User: The target is a bAvd-like domain-containing protein.

Target sequence: MTLANKPKLYLAMYKFIKYLYTLVHNFPKEYKYSLGENILQSGWETLDDIVFANNLPNTKKKPYIKRACGNFERLILKLHMAFKLKLFSPKQMEFIILHEVEIEKMLKGWYKWANQKY

Starting nanobody, numbered sequentially along the chain: EVQLVESGGGLVQAGGFLRLSCELRGSTFSDYTVAWFRQAPGKEREFVAGMYTSGVHAEFVKGRFTISRDNAKSTVYLQMSSLKPEDTAIYFCARSEESFVRLRPENFAYWGRGTQVTVSS

This is the structural model for those sequences.
Amino acid sequence: MTLANKPKLYLAMYKFIKYLYTLVHNFPKEYKYSLGENILQSGWETLDDIVFANNLPNTKKKPYIKRACGNFERLILKLHMAFKLKLFSPKQMEFIILHEVEIEKMLKGWYKWANQKY
Amino acid sequence: EVQLVESGGGLVQAGGFLRLSCELRGSTFSDYTVAWFRQAPGKEREFVAGMYTSGVHAEFVKGRFTISRDNAKSTVYLQMSSLKPEDTAIYFCARSEESFVRLRPENFAYWGRGTQVTVSS
């Protein structure tokens, strides 16, 4: 175990992806297999980079942490677009933002640690 | 015209408490995101806490800073506890033009002039 926040980040992102599946399940057909699939893909790409970085020596983690941050940014942008398109409720958007703040804090902290040391 | 007026900043010792206030004039909070940001010298403005139209809120400095509001007074508060020297910054109140925005400075249309918070050791 190389960082105090790595189990928390993995679990938070995993739980968020589970929630995204329930969200996308309810998208109208014209969005489900376009924007919906894109949302889920960005979620998995973020988690995949987290897992990959966790399995590397500390000296090699930084590019994958940065890539996870980028993929998370893309995920959040797509979710805000979906809200503007009325694809889910204000209550669902509030829940998404709580996940956004938590996960972004952990990713930024992890990248700051990697950037300062390596 | 929409105006945001911060108050309540000042000098406080580490471990102390402070309550910042932000009064909204010329409009209401009811359909907009409001947030607190801070900026330390030489650093970028960073998100501190935000509140959405429903009253649901998010805080970056979890456990120490809490956002709240009083709709009757058109005022948003930032309750700051267990203050540390690294909390020293100018604190800004901001309001969006939309119900939900990403909690980033570029997504907020109206800004106060800021209030200085200085935490001494």

Expert: All structures and binding outcomes here are predicted rather than measured.

User: What does F100M/R102H do in the binder's CDR3?

Expert: It is predicted to impair binding. In the starting design, our reference, F100 rests against target F83, P90, M93, E94 and I97, while R102 forms salt bridges with target E73 and E100. The variant has no reliable placement. Losing the aromatic ring or the long cationic side chain could be responsible.

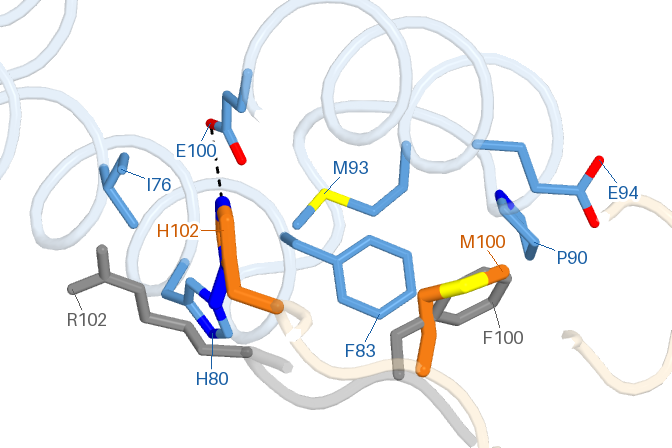
F100M/R102H near target H80, F83, M93 and E100, with old side chains gray, new ones orange and target residues blue. The close-ups each come from a single predicted structure, whose polar contacts are dashed; the text goes by what most predictions agree on, which may be fewer bonds.

User: What about F100L/R104Q, also in CDR3?

Expert: The calculation disfavors it. Binder R104 pairs with target E73 and E104, though it also lies near the positive K108. Neutral glutamine cannot form those salt bridges, and leucine offers less surface than phenylalanine. The new pose is uncertain, and neither substitution can be blamed alone.

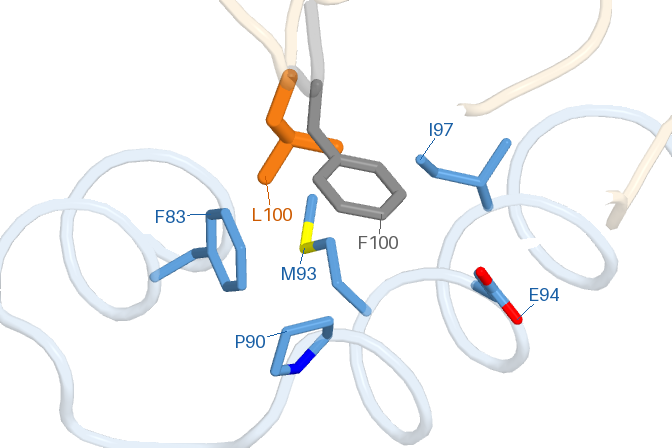
F100L overlaid on the reference pose, beside target F83, M93 and I97.

User: And S54T/R102T, spanning CDR2 and CDR3?

Expert: This pair is predicted to impair binding. In the reference, S54 hydrogen-bonds to target E94. Threonine keeps a hydroxyl there, but at binder position 102 it lacks arginine's reach and charge. That may be the greater cost, although no dependable pose confirms it.

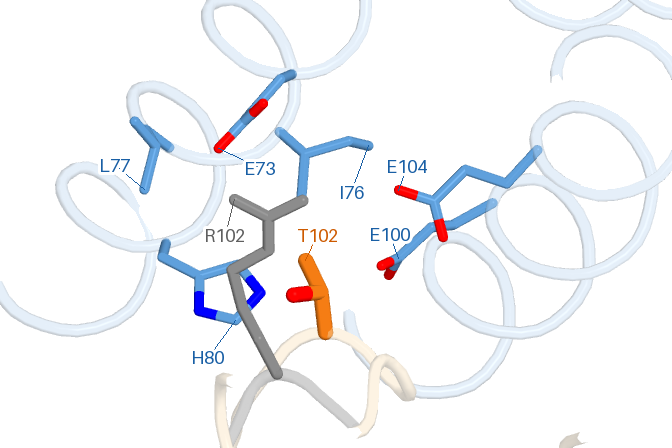
R102T among target E73, I76, H80 and E100.

User: How does S54N/A58Y fare in CDR2?

Expert: It is disfavored by the calculation. Binder A58 only grazes target L98 and V101. Tyrosine may be too large for that space, or asparagine may disturb the hydrogen bond to target E94. The variant's own contacts are unresolved.

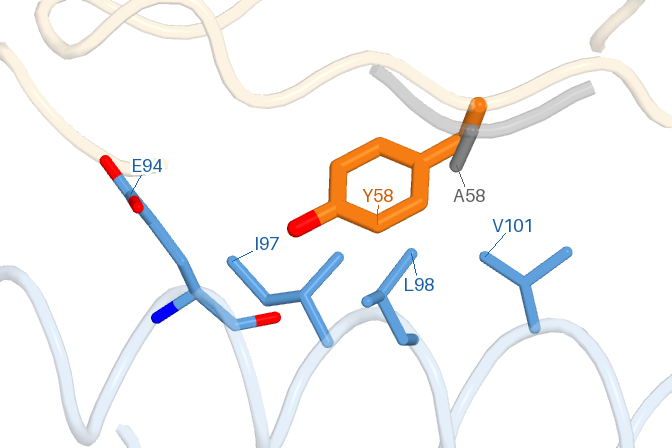
A58Y overlaid on the reference pose, near target I97, L98 and V101.

User: What happens with S54D/F100A?

Expert: Binding is predicted to be impaired, so the starting design remains the reference. No trustworthy pose emerges, but both substitutions are plausible liabilities. Aspartate would put a negative charge beside target E94, and alanine removes the ring covering target F83, M93 and I97.

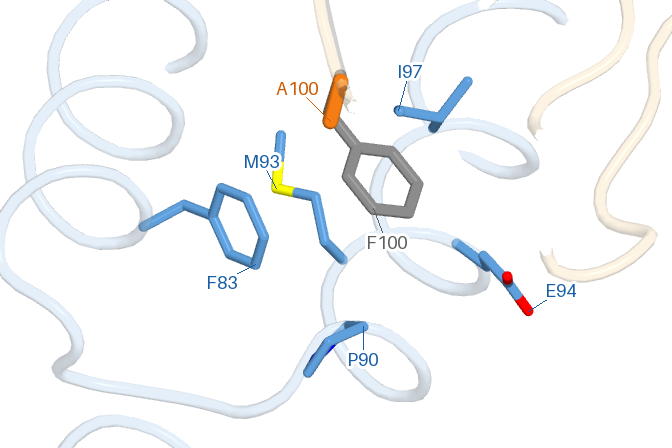
F100A overlaid on the reference pose, with target F83, M93, E94 and I97.

User: What about A58V alone?

Expert: It is predicted to improve binding and becomes the reference. Where alanine only brushed target L98, valine packs against it, suggesting that a little more hydrophobic bulk fills a gap. Binder R102 also gains a salt bridge to target E104. Meanwhile, binder F60 loses its backbone hydrogen bond to target K105, and binder F100 leaves target P90.

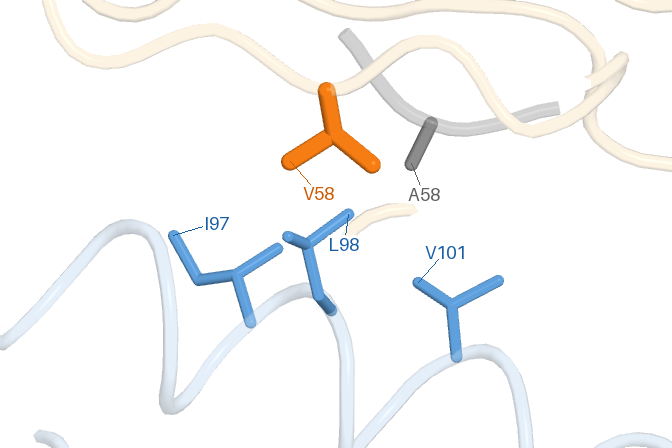
A58V beside target I97, L98 and V101.

User: How does V58I/R104K compare with that?

Expert: The calculation disfavors it. Isoleucine enlarges the side chain facing target L98. Lysine keeps the charge facing target E73 and E104 but lacks arginine's broad hydrogen-bonding group. With the pose unsettled, either could matter.

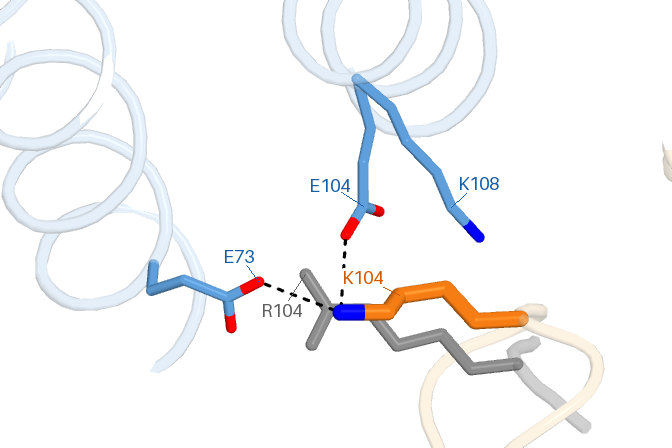
R104K near target E73, E104 and K108.

User: And V58I by itself?

Expert: This too is predicted to impair binding. Valine's contact with target L98 gives way to a complex that cannot be placed reliably. Since valine outperforms both alanine and isoleucine, the site seems to have a narrow size preference.

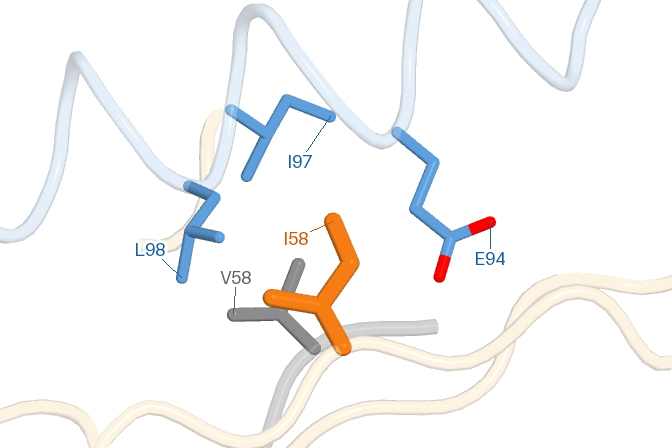
V58I beside target E94, I97 and L98.

User: What does V101G/R102Q do in CDR3?

Expert: It is strongly disfavored by the calculation. Binder V101 only skims target H80, but R102 bridges to target E73, E100 and E104 and leans on I76 and H80. The variant has no clear pose. Glutamine probably sacrifices the charge pairing, while glycine may loosen the loop.

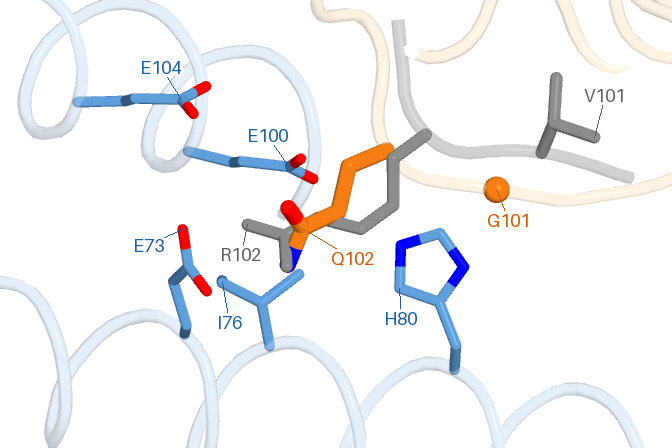
V101G/R102Q with target E73, H80, E100 and E104.

User: What about S99D/F100W in the same loop?

Expert: The calculation favors it, and both substitutions join the reference. Tryptophan keeps phenylalanine's contacts with target F83, M93 and I97 and adds H80. Binder S99 had no stable partner, whereas D99 just reaches the oppositely charged target K84. Elsewhere, framework E44 gains a salt bridge to target K112 and binder H57 a backbone hydrogen bond to target E94, while binder F60 comes off target K105.

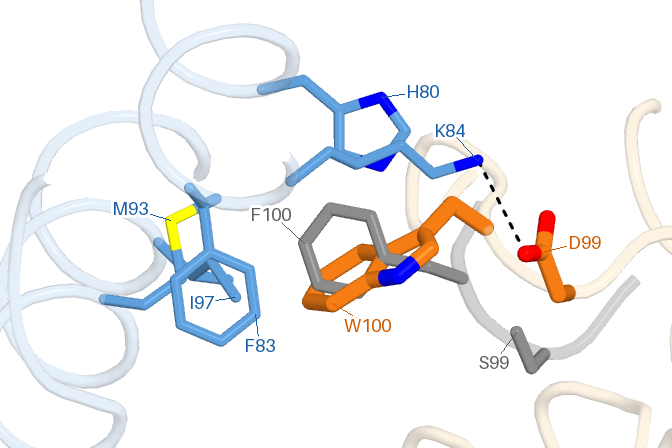
S99D/F100W near target H80, F83, K84, M93 and I97.

User: What if W100F is made, with D99 kept?

Expert: The reversal is predicted to impair binding. Phenylalanine picks up target P90 and E94 but gives up H80, and binder H57 loses its backbone bond to target E94. This isolates an advantage of tryptophan over phenylalanine here, perhaps through how it seats the binder.

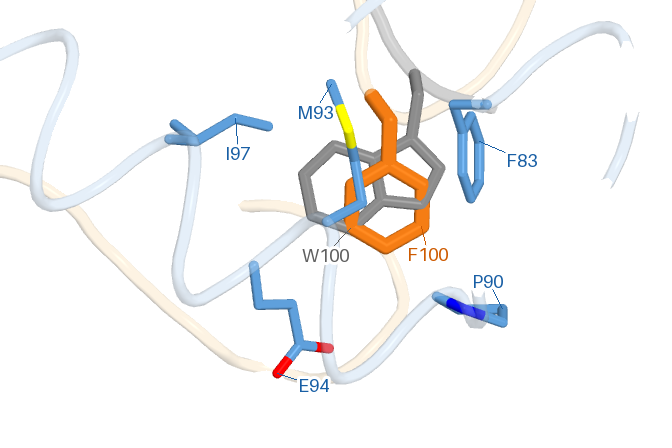
W100F with the earlier binder overlaid on the new pose, beside target F83, P90, M93 and E94.

User: How does T33V/W100L, in CDR1 and CDR3, fare?

Expert: It is predicted to improve binding greatly and becomes the reference. Leucine keeps target H80 and F83, releases M93 and I97, and adds K84. Binder E44 gains a salt bridge to target K108, and binder R104 no longer sits near that like charge, though it loses some packing on target E104. Binder position 33 makes no lasting target contact before or after, but it could influence loop shape, so the credit cannot go to leucine alone.

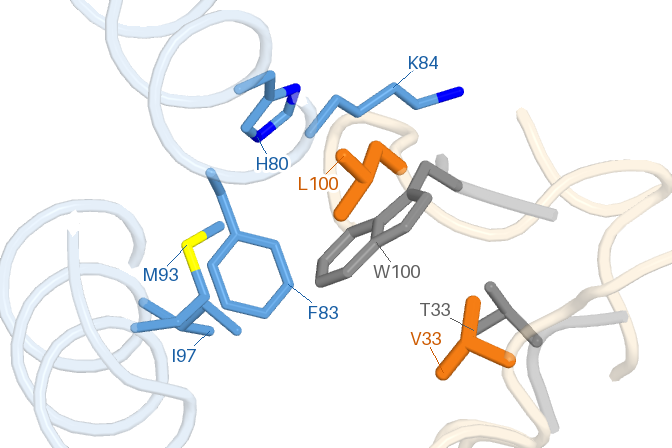
T33V/W100L with target H80, F83, K84, M93 and I97.

User: What does R104Y do?

Expert: The calculation strongly disfavors it. Tyrosine lies against target E104 and K108 but cannot reproduce arginine's salt bridges to E73 and E104. Binder R102 loses target E100 and ends up near the positive target K108, which now pairs with binder E106 instead of E44. Ring packing apparently cannot repay the disruption of this charge network.

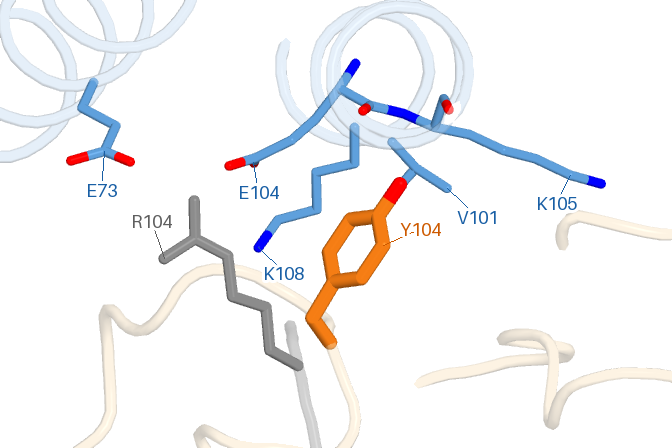
R104Y among target E73, E104 and K108.

User: And L103F, next door in CDR3?

Expert: Predicted binding is essentially unchanged, and the reference keeps leucine. The side chain trades target V101 for I97. Binder Y52 loses its own contact with I97, while binder R102 gains one with target H80, so the gains and losses may cancel.

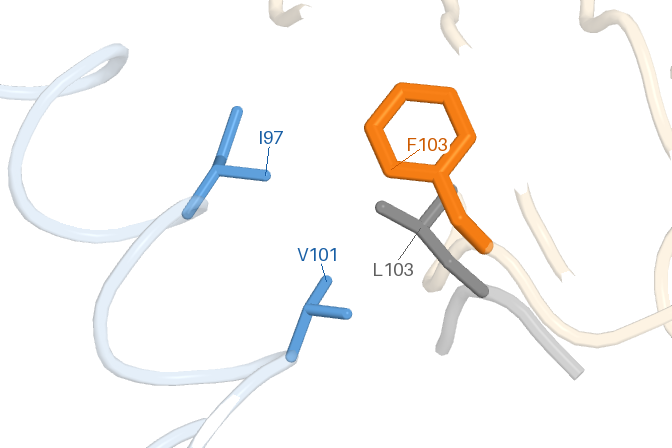
L103F beside target I97 and V101.

User: What about H57P in CDR2?

Expert: It is predicted to impair binding severely. Binder H57 hydrogen-bonds to target E94 through its backbone. Proline has no amide hydrogen and restricts backbone geometry, so it probably disrupts that arrangement, though the variant yields no reliable pose to inspect.

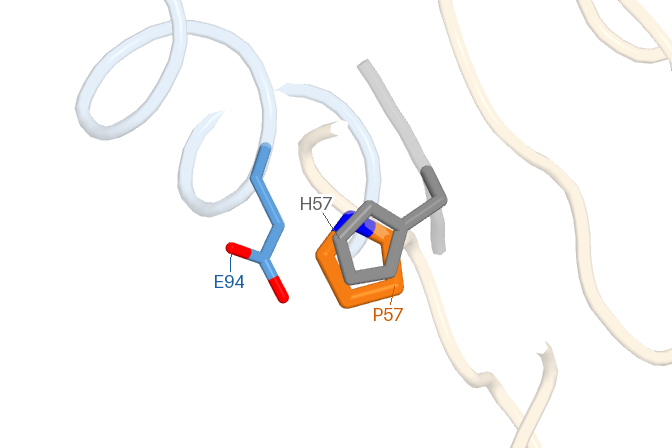
H57P beside target E94.

User: How does G55E/E59P, also in CDR2, compare?

Expert: It is disfavored by the calculation. Binder G55 only brushed target E94, and the glutamate now rests on target P90. Position 59 stays marginally in touch with target L98. However, binder V56 loses target E94 and binder F60 loses target E102. Replacing a flexible glycine or adding a rigid proline may displace these neighbors.

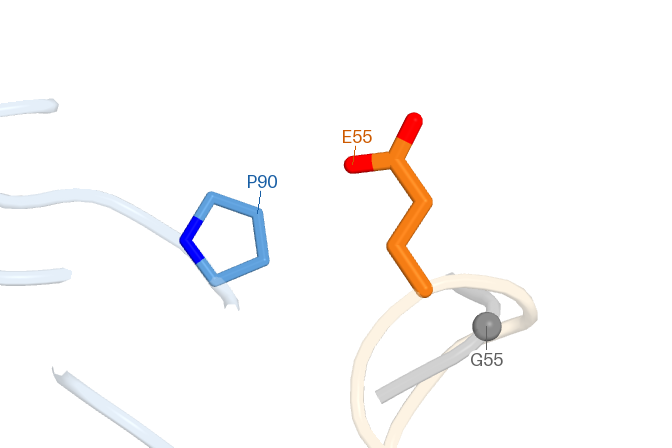
G55E beside target P90.

User: What happens with Y52M in that loop?

Expert: The substitution is predicted to impair binding. Tyrosine sits against target I97, which methionine scarcely reaches. Binder R104 gains packing on target E104, but that seems not to make up for the broad, rigid ring.

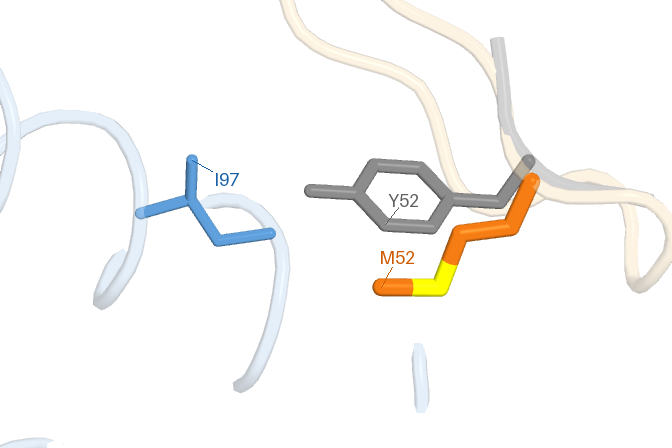
Y52M beside target I97.

User: And E98S/L100F in CDR3?

Expert: This pair is heavily disfavored by the calculation. Of leucine's partners, target H80, F83 and K84, phenylalanine keeps only H80. Binder E44 also loses its bridge to target K108, and binder L103 loses target V101. The ring may fit this pose poorly. Neither residue at binder position 98 holds a target contact, but an indirect effect remains possible.

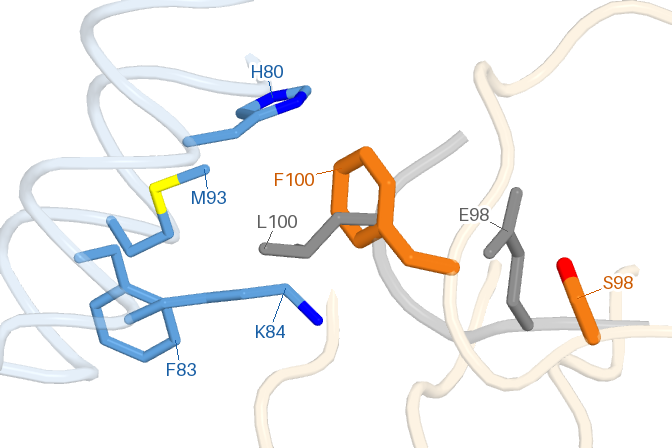
E98S/L100F with target H80, F83, K84 and M93.

User: What does Y52R/L103I do?

Expert: It is predicted to impair binding sharply. Isoleucine retains leucine's contact with target V101, but arginine lies on target F83 instead of tyrosine's partner, I97. Binder V56 and H57 lose their hold on target E94, binder V58 moves from target I97 to P90, and binder F60 gains target I97 and L98. This suggests that CDR2 slides out of register, possibly because a charged residue suits the hydrophobic patch poorly, though neither substitution is tested alone.

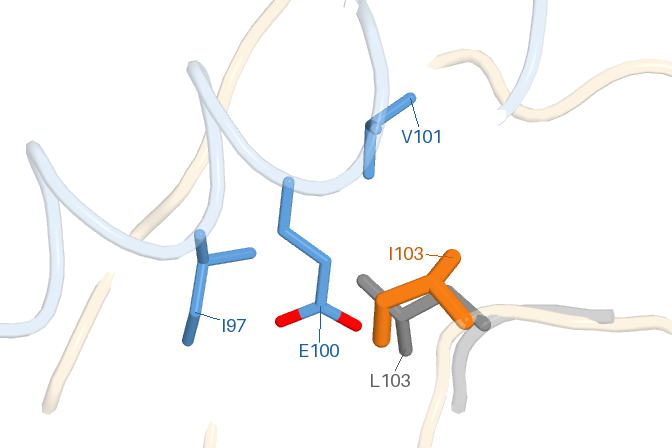
L103I near target I97, E100 and V101.

User: Which design is best overall?

Expert: The one carrying T33V/A58V/S99D/F100L relative to the start. It is predicted to bind far better than the starting nanobody, with moderate confidence in the modelled interface.

Final sequence: EVQLVESGGGLVQAGGFLRLSCELRGSTFSDYVVAWFRQAPGKEREFVAGMYTSGVHVEFVKGRFTISRDNAKSTVYLQMSSLKPEDTAIYFCARSEEDLVRLRPENFAYWGRGTQVTVSS

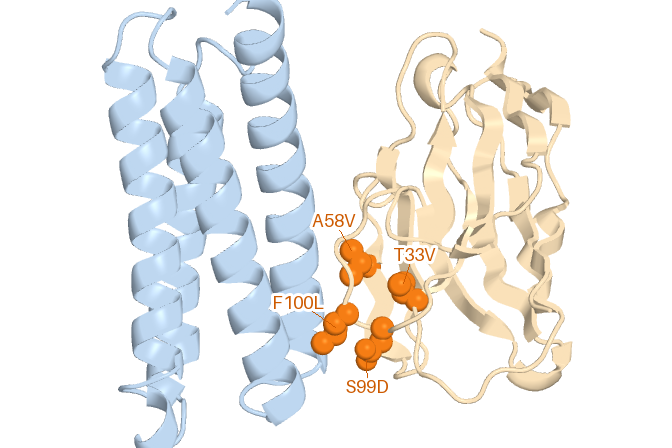
The whole final complex, with the target pale blue, the binder pale orange and the T33V/A58V/S99D/F100L side chains as orange spheres.

User: What does this target want from a binder?

Expert: The predictions favor closely sized hydrophobic side chains against its helices, flanked by complementary charges. Target I97, L98 and V101 are covered by binder F47, Y52, V58, F60 and L103. Valine is the preferred size at 58, the aromatic ring is preferred at 52, and 103 accepts leucine or phenylalanine. Leucine at binder position 100, introduced together with V33, fits against target H80, F83 and K84.

For charge, the predictions favor arginines at binder positions 102 and 104, facing the acidic cluster of target E73, E100 and E104. Acidic binder residues meet the target's lysines: D99 pairs with K84, E46 with K105, and E44 with K108 and K112. The backbone of binder H57 should stay free to bond to target E94.

The calculation argues against replacing either arginine, going larger than valine at 58, putting proline at 57, or giving up tyrosine at 52.